# Side-chain swaps in a nanobody against phosphohistidine phosphatase

The target is phosphohistidine phosphatase from Campylobacteraceae.

Target sequence: MKFVYFIRHAKAKKEASSDFLRKLNKRGRENASSLGKFLNELSIIPQAFYTSSAVRALSTANIIAEKINFKGEFKSFDELYDFEGKNLLKFIKNLDDKFETVFIVGHNYAITNICEILSDSAIGSIPTCGIFGIGFDIEKFCDIEEKIGKVLLYDYPKKHLI

Starting nanobody, numbered sequentially along the chain: EVQLVESGGGLVQPGGSLRLSCAASGFSFSTLLMSWVRQAPGKGLEWVADITGYNDRTYYVDSVKGRFTISRDNAKKSLYLQMNSLRAEDTAVYYCARGPFGFRGRVYFSHRGQGTLVTVSS

Structure prediction before any mutation:
Amino acid sequence: MKFVYFIRHAKAKKEASSDFLRKLNKRGRENASSLGKFLNELSIIPQAFYTSSAVRALSTANIIAEKINFKGEFKSFDELYDFEGKNLLKFIKNLDDKFETVFIVGHNYAITNICEILSDSAIGSIPTCGIFGIGFDIEKFCDIEEKIGKVLLYDYPKKHLI
Amino acid sequence: EVQLVESGGGLVQPGGSLRLSCAASGFSFSTLLMSWVRQAPGKGLEWVADITGYNDRTYYVDSVKGRFTISRDNAKKSLYLQMNSLRAEDTAVYYCARGPFGFRGRVYFSHRGQGTLVTVSS
Repeated sequence: MKFVYFIRHAKAKKEASSDFLRKLNKRGRENASSLGKFLNELSIIPQAFYTSSAVRALSTANIIAEKINFKGEFKSFDELYDFEGKNLLKFIKNLDDKFETVFIVGHNYAITNICEILSDSAIGSIPTCGIFGIGFDIEKFCDIEEKIGKVLLYDYPKKHLI
Repeated sequence: EVQLVESGGGLVQPGGSLRLSCAASGFSFSTLLMSWVRQAPGKGLEWVADITGYNDRTYYVDSVKGRFTISRDNAKKSLYLQMNSLRAEDTAVYYCARGPFGFRGRVYFSHRGQGTLVTVSS
């Protein structure tokens, strides 16, 4: 089986010299830490942890990786700095089949769109620091198709707050 | 502390019905896929049914389709299994479980209750 956990980067500051360089705000760092602790409690630990190279996404991934004591393959990709998500399906279909559990940190609406398509779900918008986990009864990532994904997990910060 | 407590098991004749319940506490119940799994005497664990925490989609092993119905009540943090038209081969300890999830390339249930025994015997 193959498992892909899609994570939208945590809440970022509005101001920076460019969008690529926008840093997480304090709430964003706290939410990323809480998500990492939650995943660690569940023992949901990837073999590969991939992220957009945008500062806010990379920072989100680093905080989560620390909280789960991640020791596997960690990489950032410029091609995951993509808001439309036209490349995201191709990216996941080209993942190395030696991996069975993969985390991907990216941006809306690419993250929401791929999750809706793959799991045949009506989500609307995944909030910042939201996680959407999908299971596939397949042996190779290239066999990922629309509507075959089973939703394992959907969580986000406001679901746990007053 | 994560707790899952099953109830509703018992002795029933073939063709009978039982409703199993699972009370969950100590975690955000509504976010997670929840499952019923069973262990027949002298056998390994068998997945029976699961229900998503989002959109309430249900899935069943073929041997129970049309006879069993999984449901959840997120407000009460409860999981249910309505079992109808019970057969001798349904005799097992039934467990409420969190998952399945991926862990190092294997299907994994992160927590499981103590179980409730269902005996189907004439």

All structures and outcomes here are computed predictions, untested by experiment.

## Candidate 1

Will swapping the binder's D to G at position 56 and G to S at position 105 let it engage the target more strongly?

Yes, more strongly, by prediction, and this becomes the incumbent, the design that subsequent swaps build on. Position 56 in CDR2 has no steady contact before or after. In CDR3, G105 grazes target Q47 and E100, while S105 has no lasting partner. Binder P100 replaces F101 against target L152, but the contacts do not clearly explain the gain.

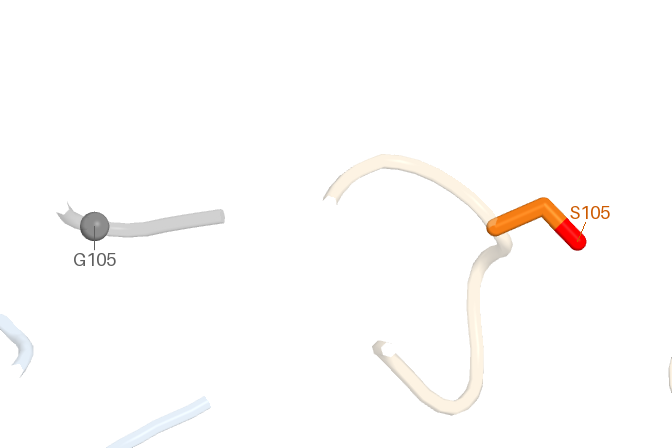
G to S at position 105, with the old binder laid onto the new pose, the old side chain gray and the new orange; target residues, blue in close-ups, are too distant to appear. Only one of the repeated predictions is pictured each time, with dashes for its possible hydrogen bonds; some don't hold up in repeat predictions, and the text doesn't count them.

## Candidate 2

Would L to F at position 32 with Y to L at position 54 make a stronger or weaker binder?

Much weaker, the prediction suggests, so the incumbent stays. Binder L32 rests against target L42 and L153, while Y54 lies against target S121, I123 and Y154 and hydrogen-bonds to the backbone of A122 and I123. The candidate cannot be placed reliably. Leucine lacks tyrosine's hydroxyl and phenylalanine may crowd position 32, so either could be responsible.

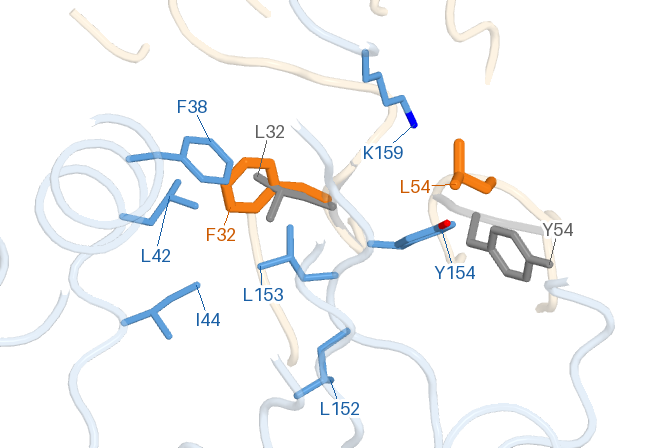
Y to L at position 54 and L to F at position 32, laid onto the earlier pose near target L42, L153 and Y154.

## Candidate 3

If T to S at position 31 is introduced, does binding go down?

No, predicted binding goes up, and the swap is kept. Both versions of this CDR1 residue pair backbone to backbone with target Y154 and touch D155. Serine gives up packing against target K159 but adds a hydrogen bond to D155, and the backbone of binder S30 now bonds to K159. Shedding threonine's methyl group plausibly lets these polar groups align better.

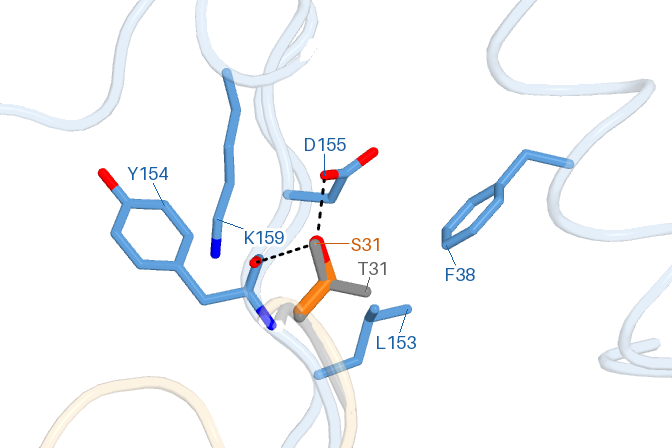
T to S at position 31, with target Y154, D155 and K159.

## Candidate 4

Does S to H at position 31 with F to Y at position 103 compromise binding relative to the incumbent?

Yes, it severely compromises predicted binding, and both swaps are dropped. In the incumbent, S31 bonds to target Y154 and D155, while F103 in CDR3 leans on target Q47 and E100 and bonds through its backbone to T101. No trustworthy pose emerges for the candidate, so the effects of the histidine ring and the added hydroxyl remain unresolved.

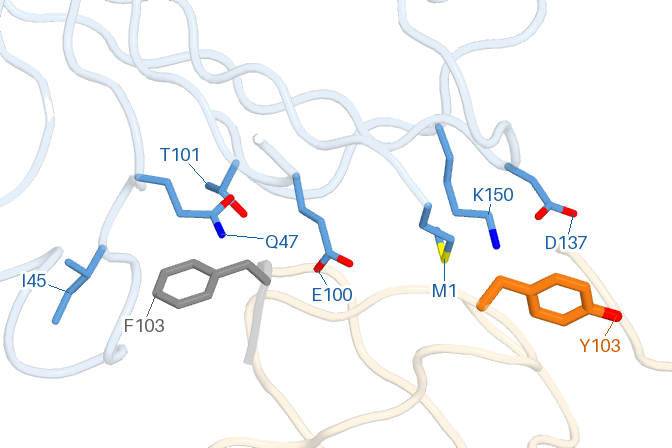
F to Y at position 103, laid onto the earlier pose near target Q47, E100 and T101.

## Candidate 5

How does S to H at position 31 with F to L at position 101 stack up against the incumbent?

Far behind it in predicted binding, so neither swap stays. Binder F101 in CDR3 nestles against target I44 and L152, its backbone bonding to Y5, and leucine may cover that hydrophobic patch less well. Again there is no dependable pose. Histidine, replacing the serine that bonds to target D155, is a shared suspect with candidate 4, though neither isolates it.

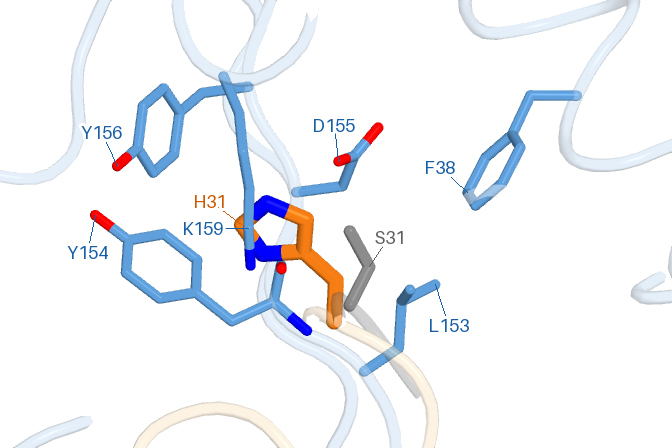
S to H at position 31, laid onto the earlier pose near target Y154, D155 and K159.

## Candidate 6

What is the expected affinity change for R to D at position 57?

A decrease is expected, so arginine stays. Binder R57 in CDR2 hydrogen-bonds to the backbone of target S119 and D120, whereas aspartate finds no steady partner. It is shorter, cannot donate to backbone carbonyls and may be repelled by D120. New packing between binder Y54 and target S121 apparently does not compensate.

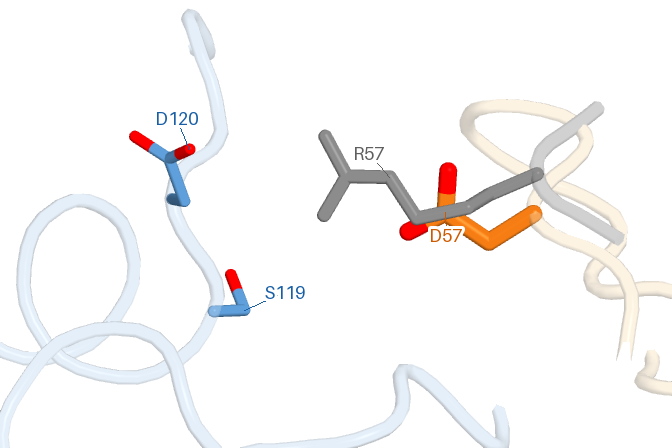
R to D at position 57, with target S119 and D120.

## Candidate 7

Will T to E at position 52 with Y to F at position 108 let the binder engage the target more strongly?

Yes, modelled binding is stronger, and both swaps join the incumbent. In CDR2, E52 keeps threonine's packing against target V151 and adds a hydrogen bond to its backbone. In CDR3, Y108 only skims target M1, and F108 has no regular contact.

Binder N55 gains a bond to target S121 and R57 to the target's G149 backbone, while bonds from S30 to target K159 and Y54 to target I123 disappear. Glutamate's reach is an attractive explanation, but the credit cannot be divided.

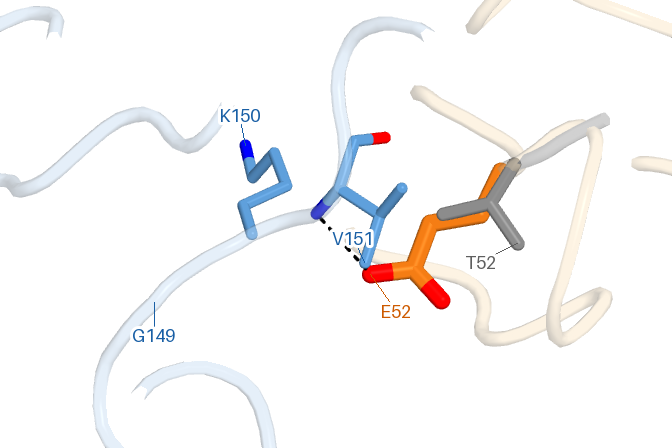
T to E at position 52, with target G149, K150 and V151.

## Candidate 8

Would R to K at position 57 with R to S at position 98 make a stronger or weaker binder?

Neither; it is predicted to be about equivalent, and the incumbent stands. Binder R57 bonds to the backbone of target S119, D120 and G149, and lysine retains only the S119 bond. Serine at CDR3 position 98 loses arginine's contact with target L42, but binder S110 gains a bond to that residue's backbone. A positive hydrogen-bond donor at 57 may suffice.

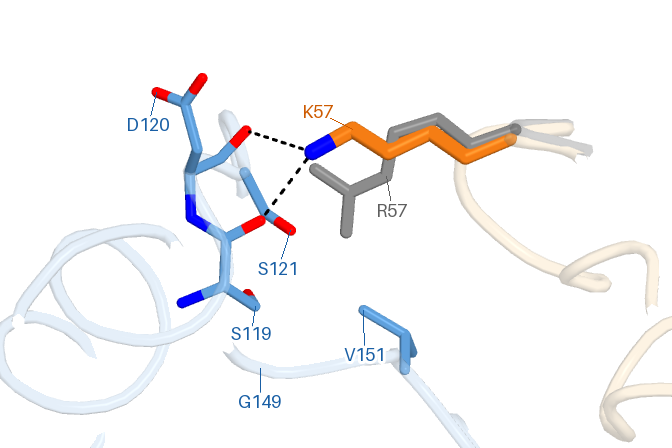
R to K at position 57, with target S119, D120 and G149.

## Candidate 9

If S to M at position 31 and D to Y at position 50 are introduced, does binding go down?

No, computed binding holds steady, though the swaps are not adopted. M31 keeps the backbone pairing with target Y154 and exchanges serine's other contacts for packing against Y154 and K159. In CDR2, Y50 merely brushes target K150, with which D50 forms a salt bridge. New contacts may offset these losses: binder Y54 meets target F132 and V151, and binder R98 pairs with target E41.

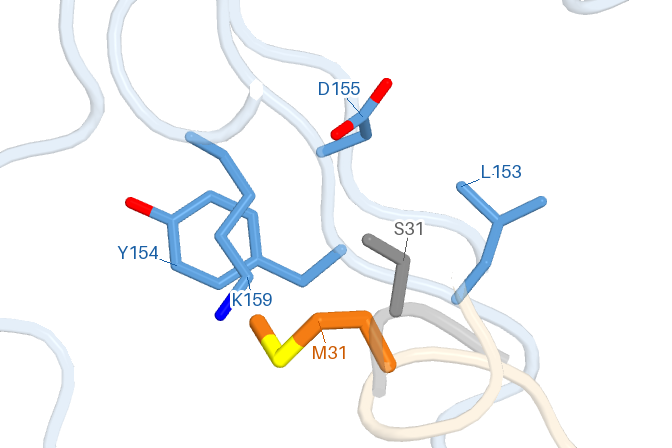
S to M at position 31, with target Y154, D155 and K159.

## Candidate 10

Does L to V at position 32 with S to G at position 105 compromise binding relative to the incumbent?

No, it is a predicted improvement and becomes the incumbent. V32 still meets target L42 but no longer L153, and the restored G105 lightly touches target E100. Binder R98 gains a salt bridge with target E41, while F101 and S110 settle against target L42. A smaller residue at 32 or a more flexible loop at 105 could let CDR3 approach that helix.

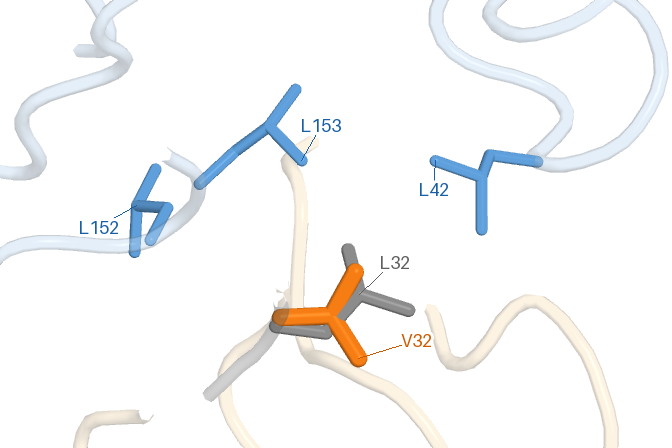
L to V at position 32, with target L42, L152 and L153.

## Candidate 11

How does S to Q at position 31 with S to I at position 110 stack up against the incumbent?

Far behind it on modelled binding, and it is set aside. Q31 keeps the backbone pairing with target Y154 but loses serine's hydrogen bonds to D155 and K159. In CDR3, I110 contacts target S43 instead of L42. The binder shifts, separating its V32 from target L42 and its R98 from target E41. Either larger side chain might drive that movement.

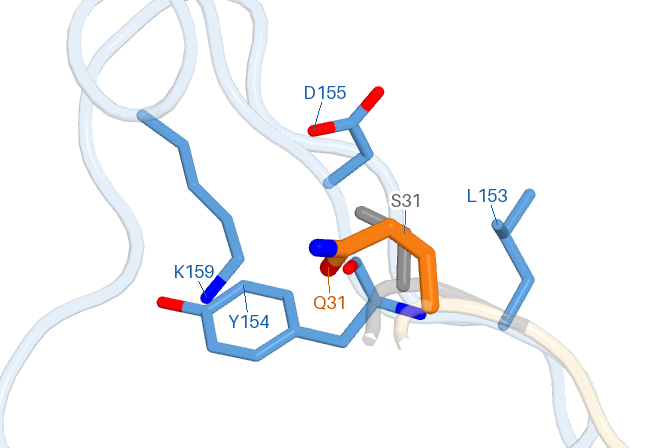
S to Q at position 31, with target Y154, D155 and K159.

## Candidate 12

What is the expected affinity change for E to M at position 52 with Y to F at position 54?

A large predicted decrease, leaving the incumbent in place. Binder E52 and Y54 hydrogen-bond to the target backbone at V151 and A122, respectively. The swaps keep similar bulk but remove the polar groups, which suggests that packing alone is insufficient here. Without a reliable pose for the candidate, this remains an inference about the pair.

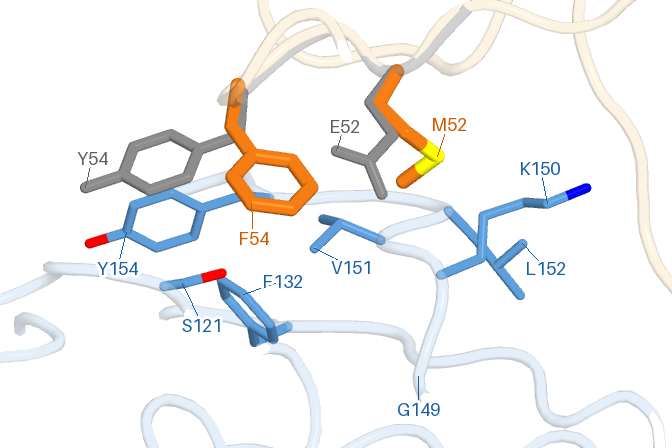
Y to F at position 54 and E to M at position 52, laid onto the earlier pose near target S121, V151 and Y154.

## Candidate 13

If S to L at position 31 and G to N at position 102 are introduced, does binding go down?

Yes, predicted binding drops sharply, and neither swap is kept. L31 touches target D155 and K159 but loses all of serine's hydrogen bonds, even the backbone pairing with Y154. In CDR3, where glycine made only glancing contact, N102 meets target F3 and bonds to E100. The binder also moves, losing the V32 contact with target L42 and the R98 bridge to target E41, which probably outweighs those gains.

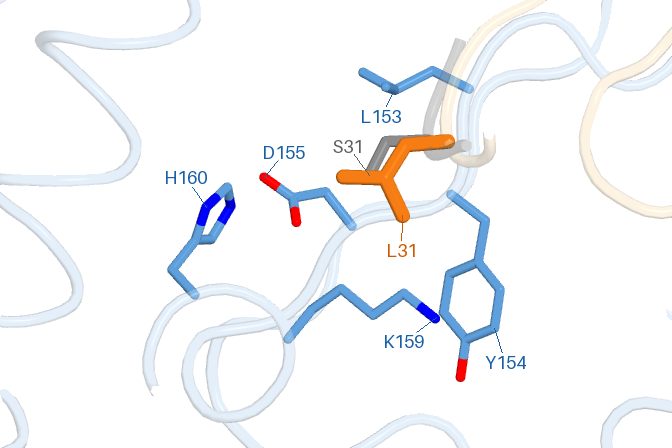
S to L at position 31, with target Y154, D155 and K159.

## Candidate 14

Does S to T at position 28 with L to F at position 33 compromise binding relative to the incumbent?

Yes, heavily, according to the prediction, so both CDR1 swaps are discarded. T28 turns a faint contact with target H160 into packing and a hydrogen bond. F33 keeps leucine's contacts with target K150 and L152, including the backbone pairing. Elsewhere, binder S30, Y54 and S110 lose contacts with target K159, S121 and L42, respectively. The ring may strain the fit, but the contacts hardly explain so large a loss.

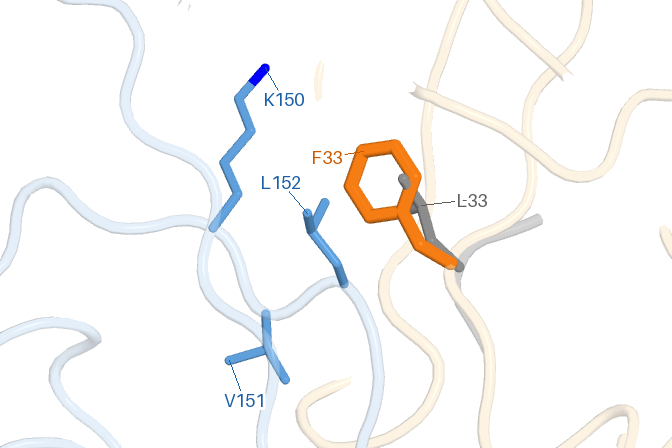
L to F at position 33, with target K150, V151 and L152.

## Candidate 15

How does S to T at position 31 with N to D at position 55 stack up against the incumbent?

Behind it in computed binding, so the incumbent remains. T31 keeps the backbone pairing with target Y154 but loses the hydrogen bonds to D155 and K159, consistent with candidate 3. In CDR2, D55 loses asparagine's bond to target S121, and its charge may sit poorly near target D120. Both swaps could contribute.

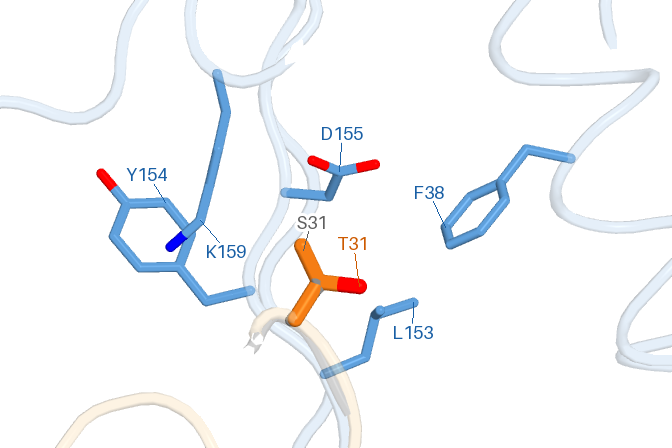
S to T at position 31, with target Y154, D155 and K159.

## Candidate 16

What is the expected affinity change for E to N at position 52 with N to D at position 55?

A decrease is expected, and the pair is not retained. The shorter N52 scarcely reaches target V151, losing glutamate's bond to its backbone, and D55 again fails to hold target S121. Binder S30 and S31 also lose their bonds to target K159. Gains elsewhere, including a bond from binder R57 to target S121, seem insufficient.

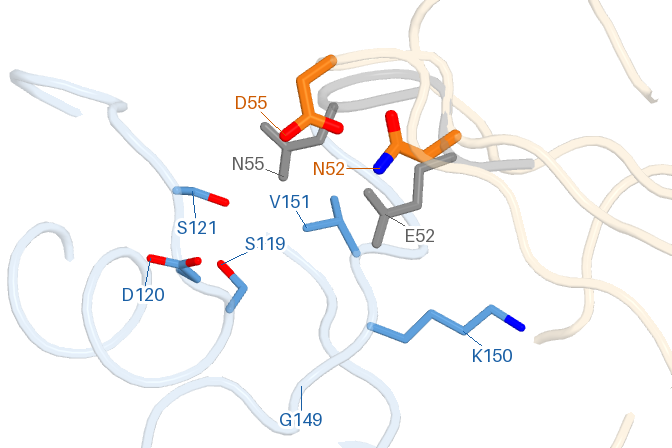
E to N at position 52 and N to D at position 55, with target D120, S121 and V151.

## Candidate 17

Will E to I at position 52 let the binder engage the target more strongly?

No, far less strongly in the prediction, so glutamate stays. Isoleucine still rests against target V151, but its side chain cannot hydrogen-bond to the backbone. Binder Y54 gains a bond to target S121 and loses the one to A122, and binder L33 leaves target K150. This lone swap suggests that glutamate's polar tip helps position the surrounding interface.

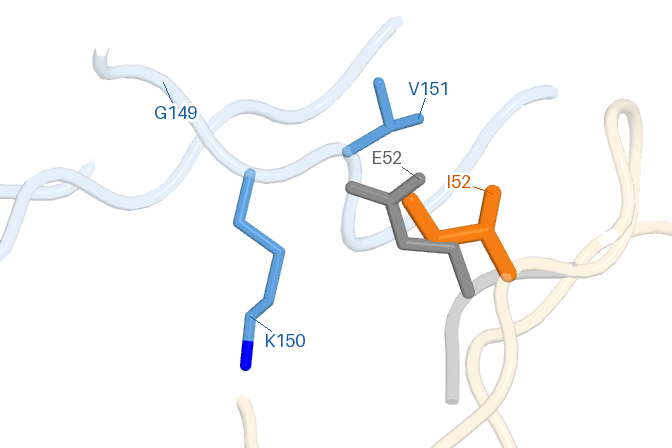
E to I at position 52, with target G149, K150 and V151.

## The best design and what the target favors

Candidate 10 is the best overall, with predicted binding far better than the start. It carries T to S at position 31, L to V at position 32, T to E at position 52, D to G at position 56 and Y to F at position 108.

Final sequence: EVQLVESGGGLVQPGGSLRLSCAASGFSFSSVLMSWVRQAPGKGLEWVADIEGYNGRTYYVDSVKGRFTISRDNAKKSLYLQMNSLRAEDTAVYYCARGPFGFRGRVFFSHRGQGTLVTVSS

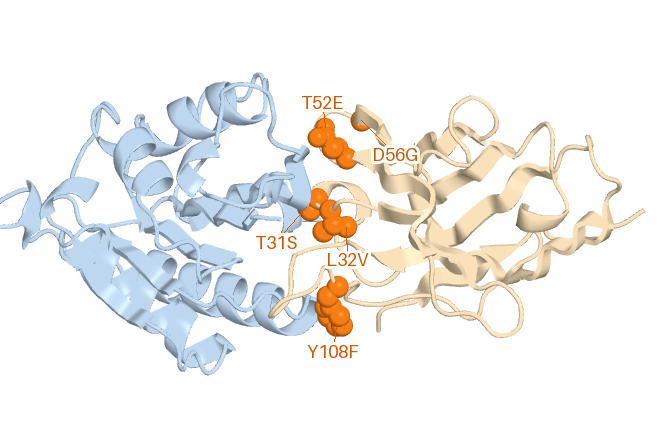
The final complex, with the target pale blue, the binder pale orange and side chains that differ from the start as orange spheres.

The predictions favor a binder that hydrogen-bonds to the target's exposed backbone. In CDR1, S31 and L33 pair with target Y154 and L152. Serine suits position 31, where it also bonds to target D155 and K159, although methionine is tolerated alongside tyrosine at 50.

In CDR2, they favor glutamate at 52 for the target's V151 backbone, tyrosine at 54 for target A122 and I123, asparagine at 55 for target S121, and a long, positive donor at 57 for the backbone around target S119. The binder's compact V32, aromatic F101 and small S110 gather around target L42. Salt bridges from binder D50 and R98 appear replaceable when other contacts form.

The clearest things to avoid are isoleucine at 52 and aspartate at 57, each unfavorable alone. With less certainty, because the swaps come in pairs, the predictions also disfavor histidine, glutamine or leucine at 31, phenylalanine at 32 or 33, losing the hydroxyl at 54, and aspartate at 55.